A proline in a loop of dihydroneopterin aldolase from Pseudomonadota, an enzyme of folate biosynthesis, lies at the heart of the site covered by this 73-residue minibinder. All structures and binding outcomes here are computed predictions, and none comes from an assay.

Target sequence: MYLHPKLADCRRIFIKNFRLDMEIGAYTHEKNKFQHVLVNIEFWVPLALNTPKNDELEEIVNHDFVRPGIQAIVARGHINLQETLCDAIVDLILQHPLVVATRVSTEKREVYPDCESAGVEVFRFKPE

Starting binder: GSEEKLEKAYDKFAKPARKAKQKFQEYMRKLAENGGLSEEEQRKLQKELKKEAKKVIKAYQEYKEEKQKAAQQ

Here is the predicted structure of the unmutated complex.
């Protein structure tokens, strides 16, 4: 089964390769400088509330809240850990009342000279 | 019959879900404005949104159960 059974009646909504310039990292050499971070977001909403019949925007959950919400998180200041950033983004997405699950990944592209990136990823169902 | 139960479960889910969506959109708009919301205002609204979301998710689970029962008959 390629899809989790609890998501069978959901639409997947995504933002791919959202580029952030932000302060991140726990080491001294990472303070007071910006790094390139890529963020990937997926979330799921019930098809019952996300299947438009009149081609109108109010009939769906759109993704427009995601990027400004993430930028507000980043604007609070330096973040030490990718896990902290990733979890904060998950919390933002799950605040949306119609979201039932989300997958979020972050990756730093400047950590190792012989890797494209190093990152973390989490998937969460909204708590019952 | 079961069609009536399914329609009722849908309405218990759909109407409050649309209202909760509108409240979330308004909250996000206020959060993005210069001056924004104080930390106390944010915490209060986040708590209210969390309460609304729990009601919607519970009603959604009940709707899924009724939909599955209807499909098995």

The proline is target Pro97, which meets Ala20 and Phe24 from the binder's first helix and Ala53 from its second. Binder Tyr10, Phe13, Tyr60 and Tyr63 cover another patch, around target Pro46, Ala48 and Leu49. Each design makes two mutations in the current lead, which at first is the starting binder.

The first design carries A20E and K21F, both in helix 1. Ala20 rests on target Pro97, while Lys21 lies against target Leu98 and hydrogen-bonds to the backbone of Glu58 and Ile60. The predicted verdict on this variant: a greatly impaired binder. No reliable binding mode emerges. Glutamate may put charge against a nonpolar ring, and phenylalanine cannot supply lysine's hydrogen bonds.

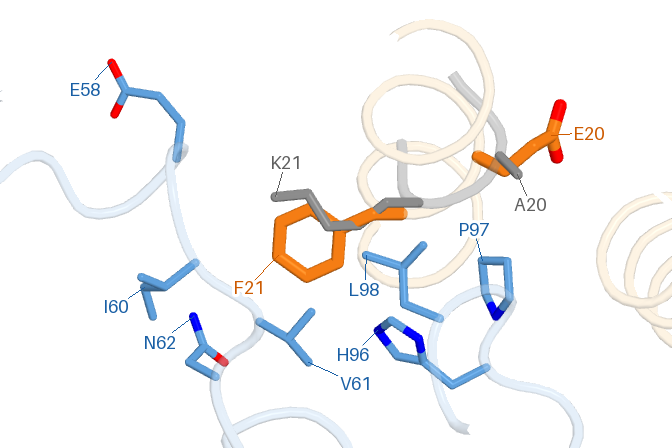
K21F and A20E, with old side chains gray and new ones orange, beside target residues in blue, including Glu58, Ile60, Pro97 and Leu98. The close-ups each come from a single predicted structure, whose polar contacts are dashed; the text follows the consensus of the predictions, so the two can differ.

A14K and Y27R change helix 1 residues that graze target Leu49 and Gln95, respectively. The variant's computed affinity, compared with that of the current lead, seems lower. Arg27 hydrogen-bonds to target Gln95, but Lys14 finds no lasting partner. The contacts do not explain the decline.

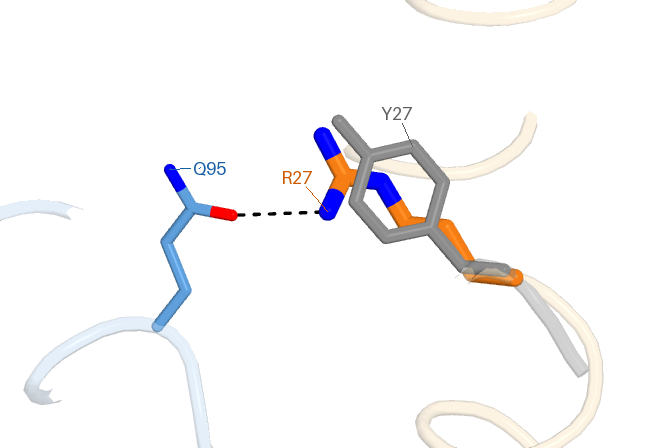
Y27R beside target Gln95.

Next come F24Y and I57V. Phe24 sits among target Phe65, Gln95, His96 and Pro97, and Ile57, in helix 2, leans on target Lys126. Introduce these and what you get is a steep decline in predicted binding. The binder's placement becomes uncertain. Burying a hydroxyl may be costly, or valine may be too short to cover the lysine.

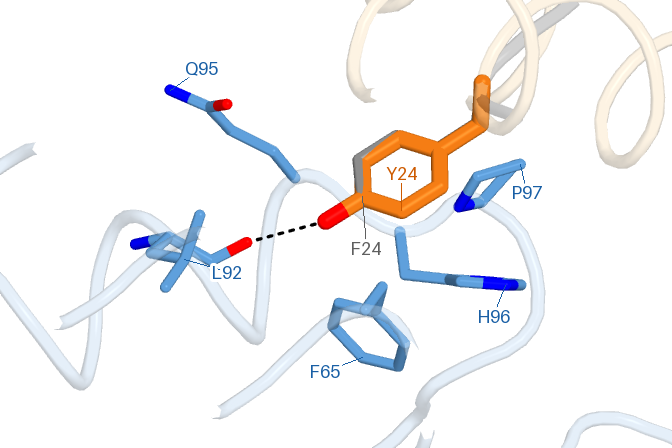
F24Y among target Phe65, Leu92, Gln95, His96 and Pro97.

A14E and A53L replace one alanine that brushes target Leu49 and another that sits against target Pro97. This pair on the target: probable severe impairment, as modelled. The model settles on no clear complex. Leucine may crowd the proline, though the added charge could also contribute.

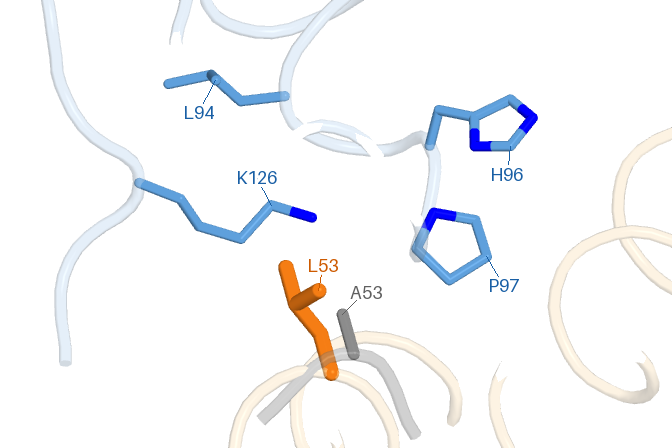
A53L laid onto the current lead's pose, near target Leu94, His96, Pro97 and Lys126.

A20G and Y63L trim the alanine on target Pro97 and the helix 2 tyrosine on target Ala48. Introducing them lowers the binder's predicted affinity. Both new residues only skim their partners. Binder Phe13 gains contact with target Ala48, and binder Tyr27 and Gln46 engage target Gln95, apparently without making up for the lost packing.

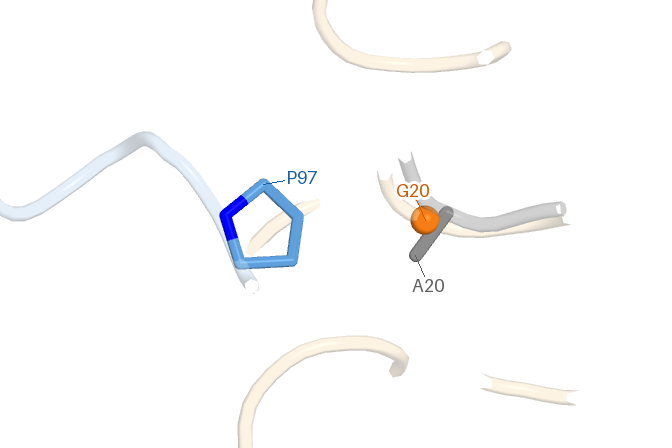
A20G beside target Pro97.

Y27Q and M28V alter neighbors in helix 1, where Tyr27 just reaches target Gln95 and Met28 lies on target Phe65. The computed verdict: a much weaker binder. It cannot be placed with confidence. Short, branched valine may miss the aromatic ring, and it generally suits a helix less well than methionine does.

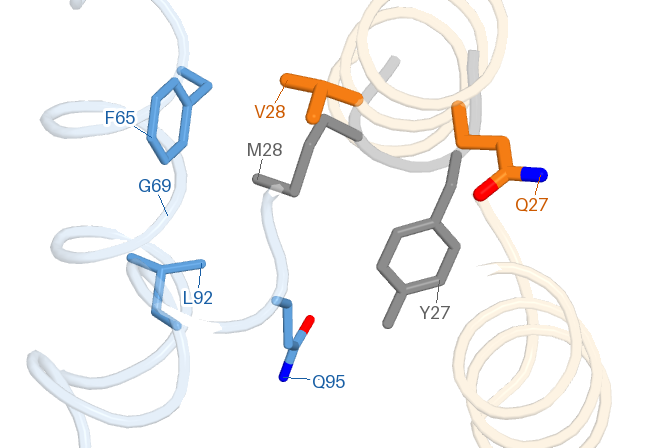
M28V and Y27Q with target Phe65, Gly69, Leu92 and Gln95.

Another design combines M28F and Y63N, at the residues covering target Phe65 and Ala48. Its predicted affinity appears far below the current lead's. There is no dependable pose to inspect. A rigid ring may fit poorly where methionine can bend, and asparagine offers little of tyrosine's packing surface.

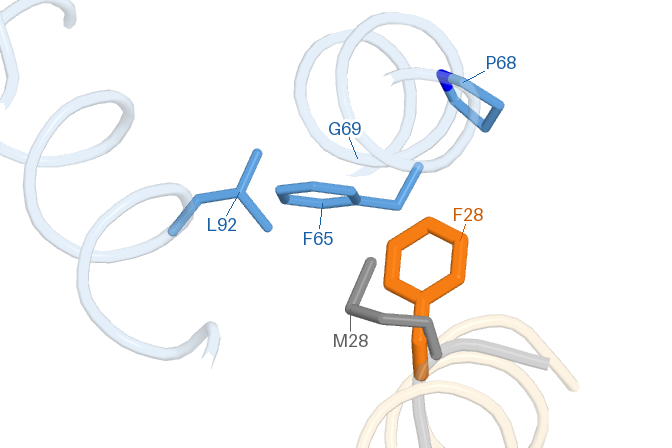
M28F with target Phe65, Pro68, Gly69 and Leu92.

F24L replaces the ring between target Phe65 and Pro97, while Q46N shortens a helix 2 residue in light contact with target Gln95. Make both mutations and you get a large drop in expected binding. The docking is unresolved. Loss of the broad aromatic face is a plausible cause, but its effect is not separated from that of Q46N.

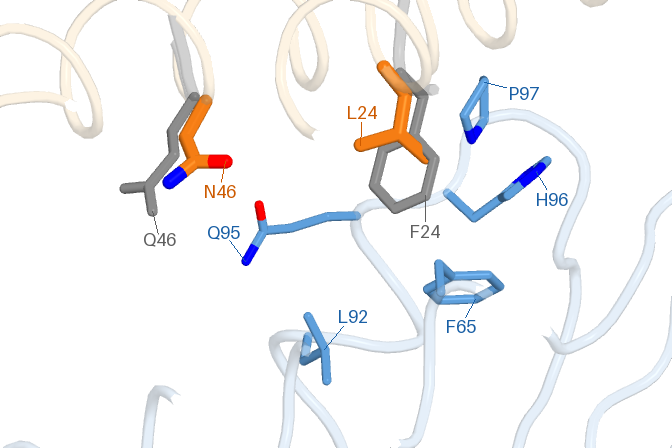
F24L and Q46N laid onto the current lead's pose, near target Phe65, Gln95 and Pro97.

Q46R and A53W enlarge two helix 2 residues, the first grazing target Gln95 and the second resting on target Pro97. The prediction for this pair on the target: probable impairment. No trustworthy pose results. Tryptophan, like leucine before it, may need more room than the proline leaves.

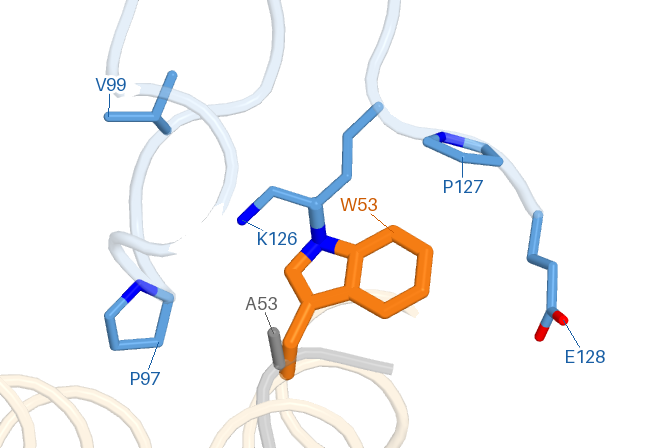
A53W with target Pro97, Val99, Lys126, Pro127 and Glu128.

A17L changes a helix 1 alanine at the fringe of target Leu49 and Leu98, and F24K changes the ring beside target Phe65 and Pro97. Introducing both sharply lowers computed affinity. The complex is poorly defined. Lysine's charge probably sits badly on this largely nonpolar patch, and leucine may add crowding.

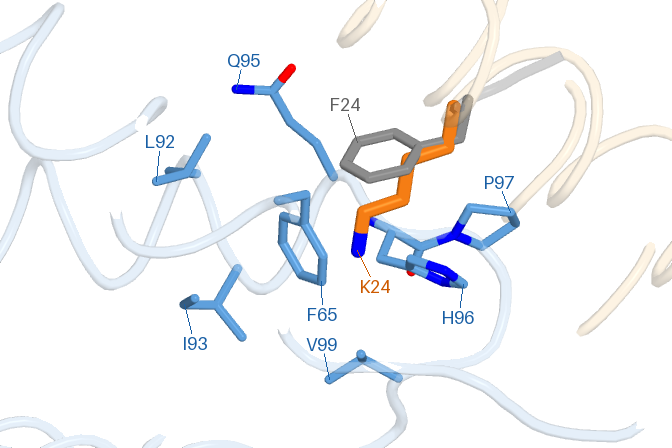
F24K laid onto the current lead's pose, near target Phe65, Leu92, His96 and Pro97.

F13Y and F24D alter two helix 1 rings, one on target Pro46 and Leu49, the other between target Phe65 and Pro97. The modelled verdict: an impaired binder. It docks differently, with Asp24 against target Leu98 and Tyr13 touching target Ala48 and hydrogen-bonding to its backbone. The new bond presumably does not repay the loss of aromatic packing.

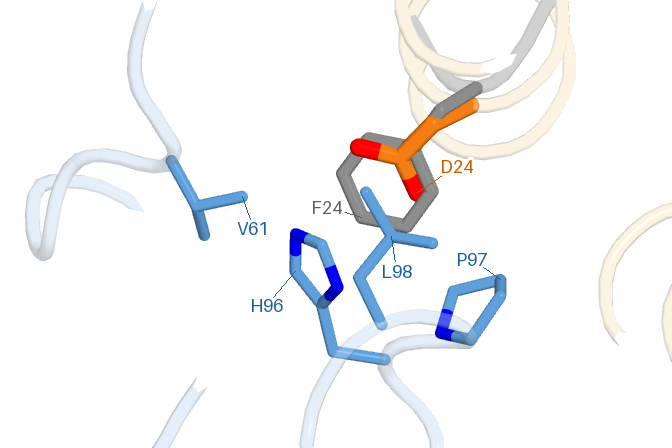
F24D with target Val61, His96, Pro97 and Leu98, the old binder laid onto the new pose.

A17F and F24N put a ring where alanine skims target Leu49 and Leu98 and remove the one next to target Phe65 and Pro97. Seemingly, affinity is far lower than the current lead's in the prediction. No convincing arrangement is found. Small, polar asparagine may leave the patch uncovered, while bulk at binder position 17 may hold the helix away.

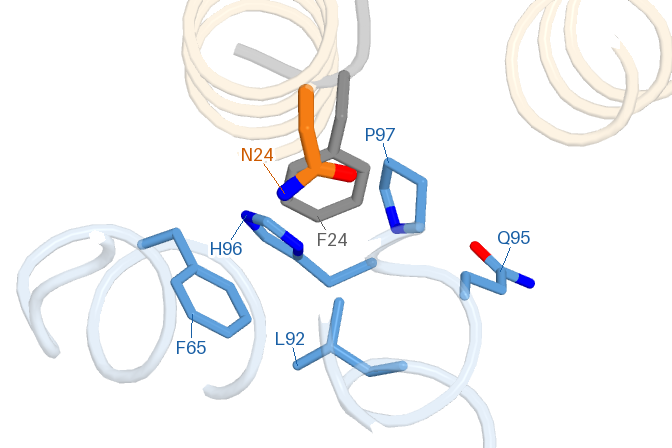
F24N among target Phe65, Leu92, Gln95, His96 and Pro97.

A20Y enlarges the alanine on target Pro97, and Y63F removes the hydroxyl from the ring on target Ala48. Introduce the two and the result is a heavy loss of predicted binding. The binder's position is left in doubt. A bulky, rigid ring against the proline seems the likelier cause, although neither mutation is tested alone.

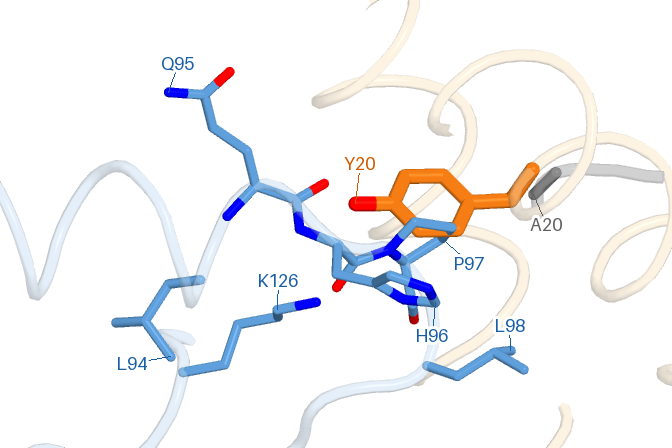
A20Y laid onto the current lead's pose, near target His96, Pro97, Leu98 and Lys126.

F24K now comes with V56I. Phe24 spans target Phe65 and Pro97, and Val56, in helix 2, lightly contacts target Pro97 and Leu98. This combination on the target: probable major impairment, by computation. No reliable contacts can be read. Both designs with Lys24 fare similarly, which casts suspicion on trading the ring for a charge.

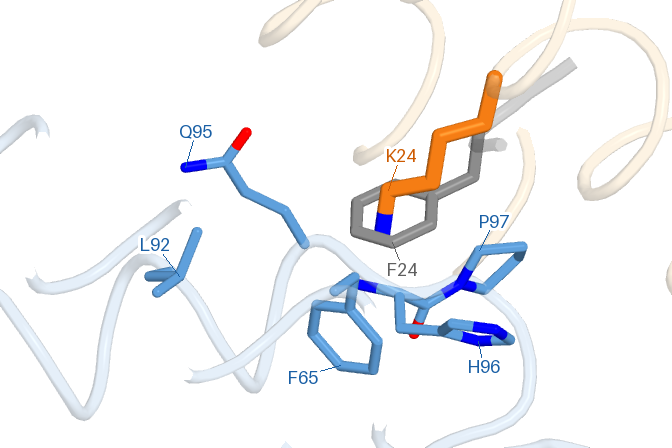
F24K laid onto the current lead's pose, with target Phe65, Leu92, Gln95, His96 and Pro97.

A17G removes the methyl group near target Leu49 and Leu98, while A20M lengthens the side chain on target Pro97. Introducing them keeps predicted affinity about the same, and the current lead stays. The binder shifts, with Met20 covering target Pro97 and Leu98 and Gly17 making no stable contact. Binder Tyr10, Phe13 and Arg18 pick up target Lys53, Ala48 and Glu58, respectively, but packing against target Pro46 and hydrogen bonds to the backbone of Ala48 and Glu58 disappear. Gains and losses may cancel.

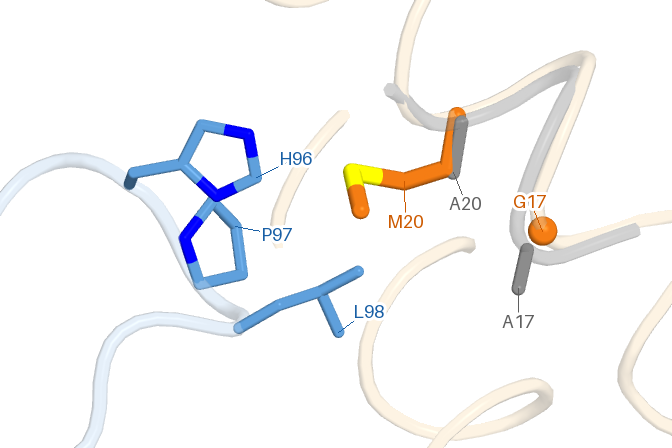
A20M and A17G with target His96, Pro97 and Leu98, the old binder laid onto the new pose.

F24L is next paired with Y27H, changing the ring between target Phe65 and Pro97 and the tyrosine that brushes target Gln95. The predicted verdict: a roughly equivalent binder, which is not carried forward. In a different pose, Leu24 lies on target Pro97 and Leu98, and His27 has no steady partner. Leucine can evidently find another nonpolar seat, though its result alongside Q46N suggests that this depends on the accompanying mutation.

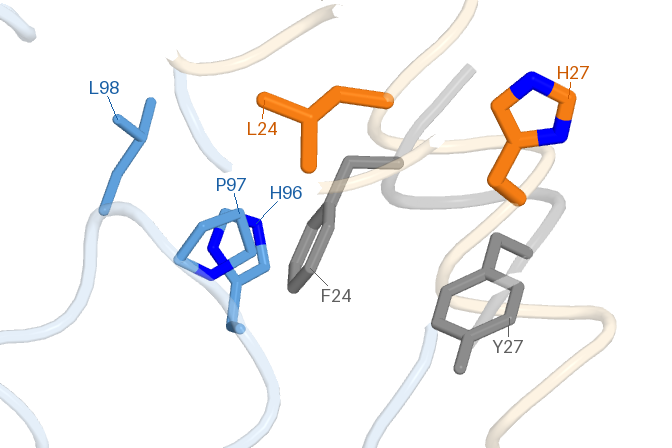
F24L and Y27H with target His96, Pro97 and Leu98, the old binder laid onto the new pose.

A17G is combined with K21Q. Ala17 grazes target Leu49 and Leu98, and Lys21 touches target Leu98 while bonding to the backbone of Glu58 and Ile60. Compared with the current lead, the variant appears to have far higher predicted affinity, and it takes over with both mutations. Gln21 keeps the hydrogen bond to target Ile60 and nestles against Val61, His96 and Leu98, while Gly17 just reaches target Leu98. A neutral amide is probably cheaper to bury than a charged amine. Glycine may make room for it, but neither mutation can be credited alone.

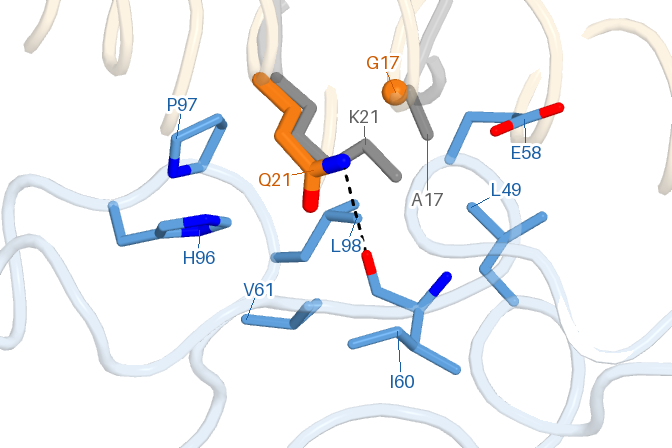
K21Q and A17G with target residues including Leu49, Ile60, Val61, His96 and Leu98.

I57F and K64R are made in helix 2 of this lead, where Ile57 rests on target Lys126 and Lys64 skims target Lys6. Add them and what you get is an improvement in predicted binding, so both are kept. Phe57 spans target Lys126 and Glu128, Arg64 lightly touches target Pro5 and Lys6, and binder Tyr10 loses its hydrogen bond to the backbone of target Ala48. The ring may help by covering the nonpolar stems of two charged side chains, although arginine could share the credit.

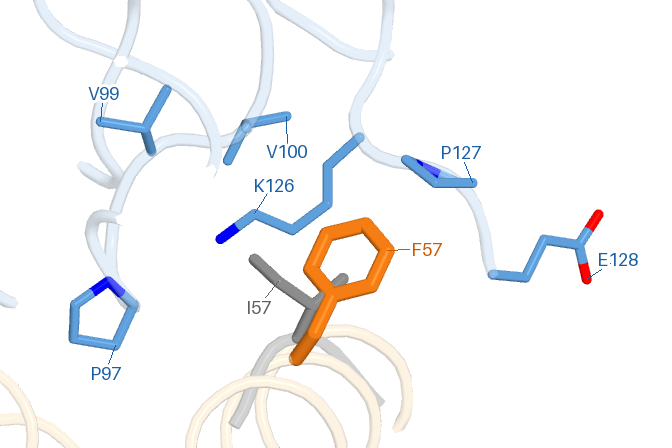
I57F with target residues including Pro97, Val100, Lys126 and Glu128.

The best design overall carries A17G, K21Q, I57F and K64R, and it is predicted to bind far better than the starting binder, with a confidently modelled interface.

Final binder: GSEEKLEKAYDKFAKPGRKAQQKFQEYMRKLAENGGLSEEEQRKLQKELKKEAKKVFKAYQEYREEKQKAAQQ

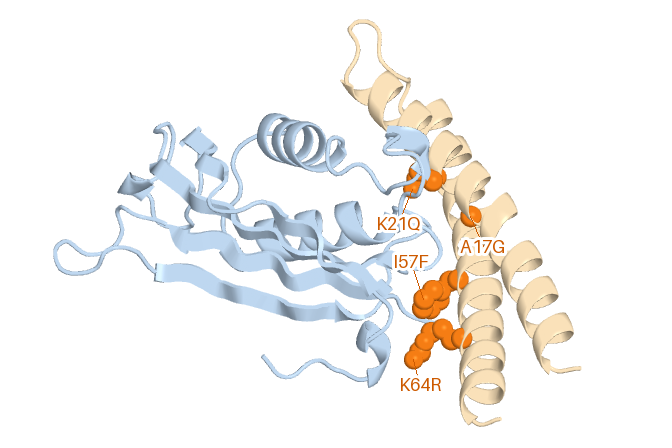
The whole final complex, with the target pale blue, the binder pale orange and the side chains that differ from the start as orange spheres.

The predictions favor a close, mostly nonpolar fit around target Pro97. Alanines at binder positions 20 and 53 flank the proline, Phe24 bridges from it to target Phe65, and flexible Met28 covers target Phe65 and Leu92. Nearby, the favored pairing is glycine at binder position 17 with glutamine, a neutral hydrogen-bond donor, at 21 to meet the backbone of target Ile60.

Aromatic side chains carry much of the remaining modelled interface: binder Phe13 on target Pro46, Leu49 and Leu98, Tyr60 on target Pro46 and Val100, Tyr63 on target Ala48, and Phe57, favored together with Arg64, on target Lys126 and Glu128. Two basic residues add polar links, with binder Arg18 hydrogen-bonding to the backbone of target Leu49 and Glu59 and binder Lys67 forming a salt bridge with target Asp9.

Because mutations come in pairs, the cautions for single binder positions are inferences. The predictions argue against polar or charged replacements at 24, bulk at 17 or 53, glutamate or tyrosine at 20, and giving up Met28 or Tyr63. Methionine at 20 and leucine at 24 can be tolerated in an altered pose, but with no predicted gain. An extra hydrogen bond is no guarantee of improvement either, and the favored designs are those that broaden the packing while preserving the fit around the proline.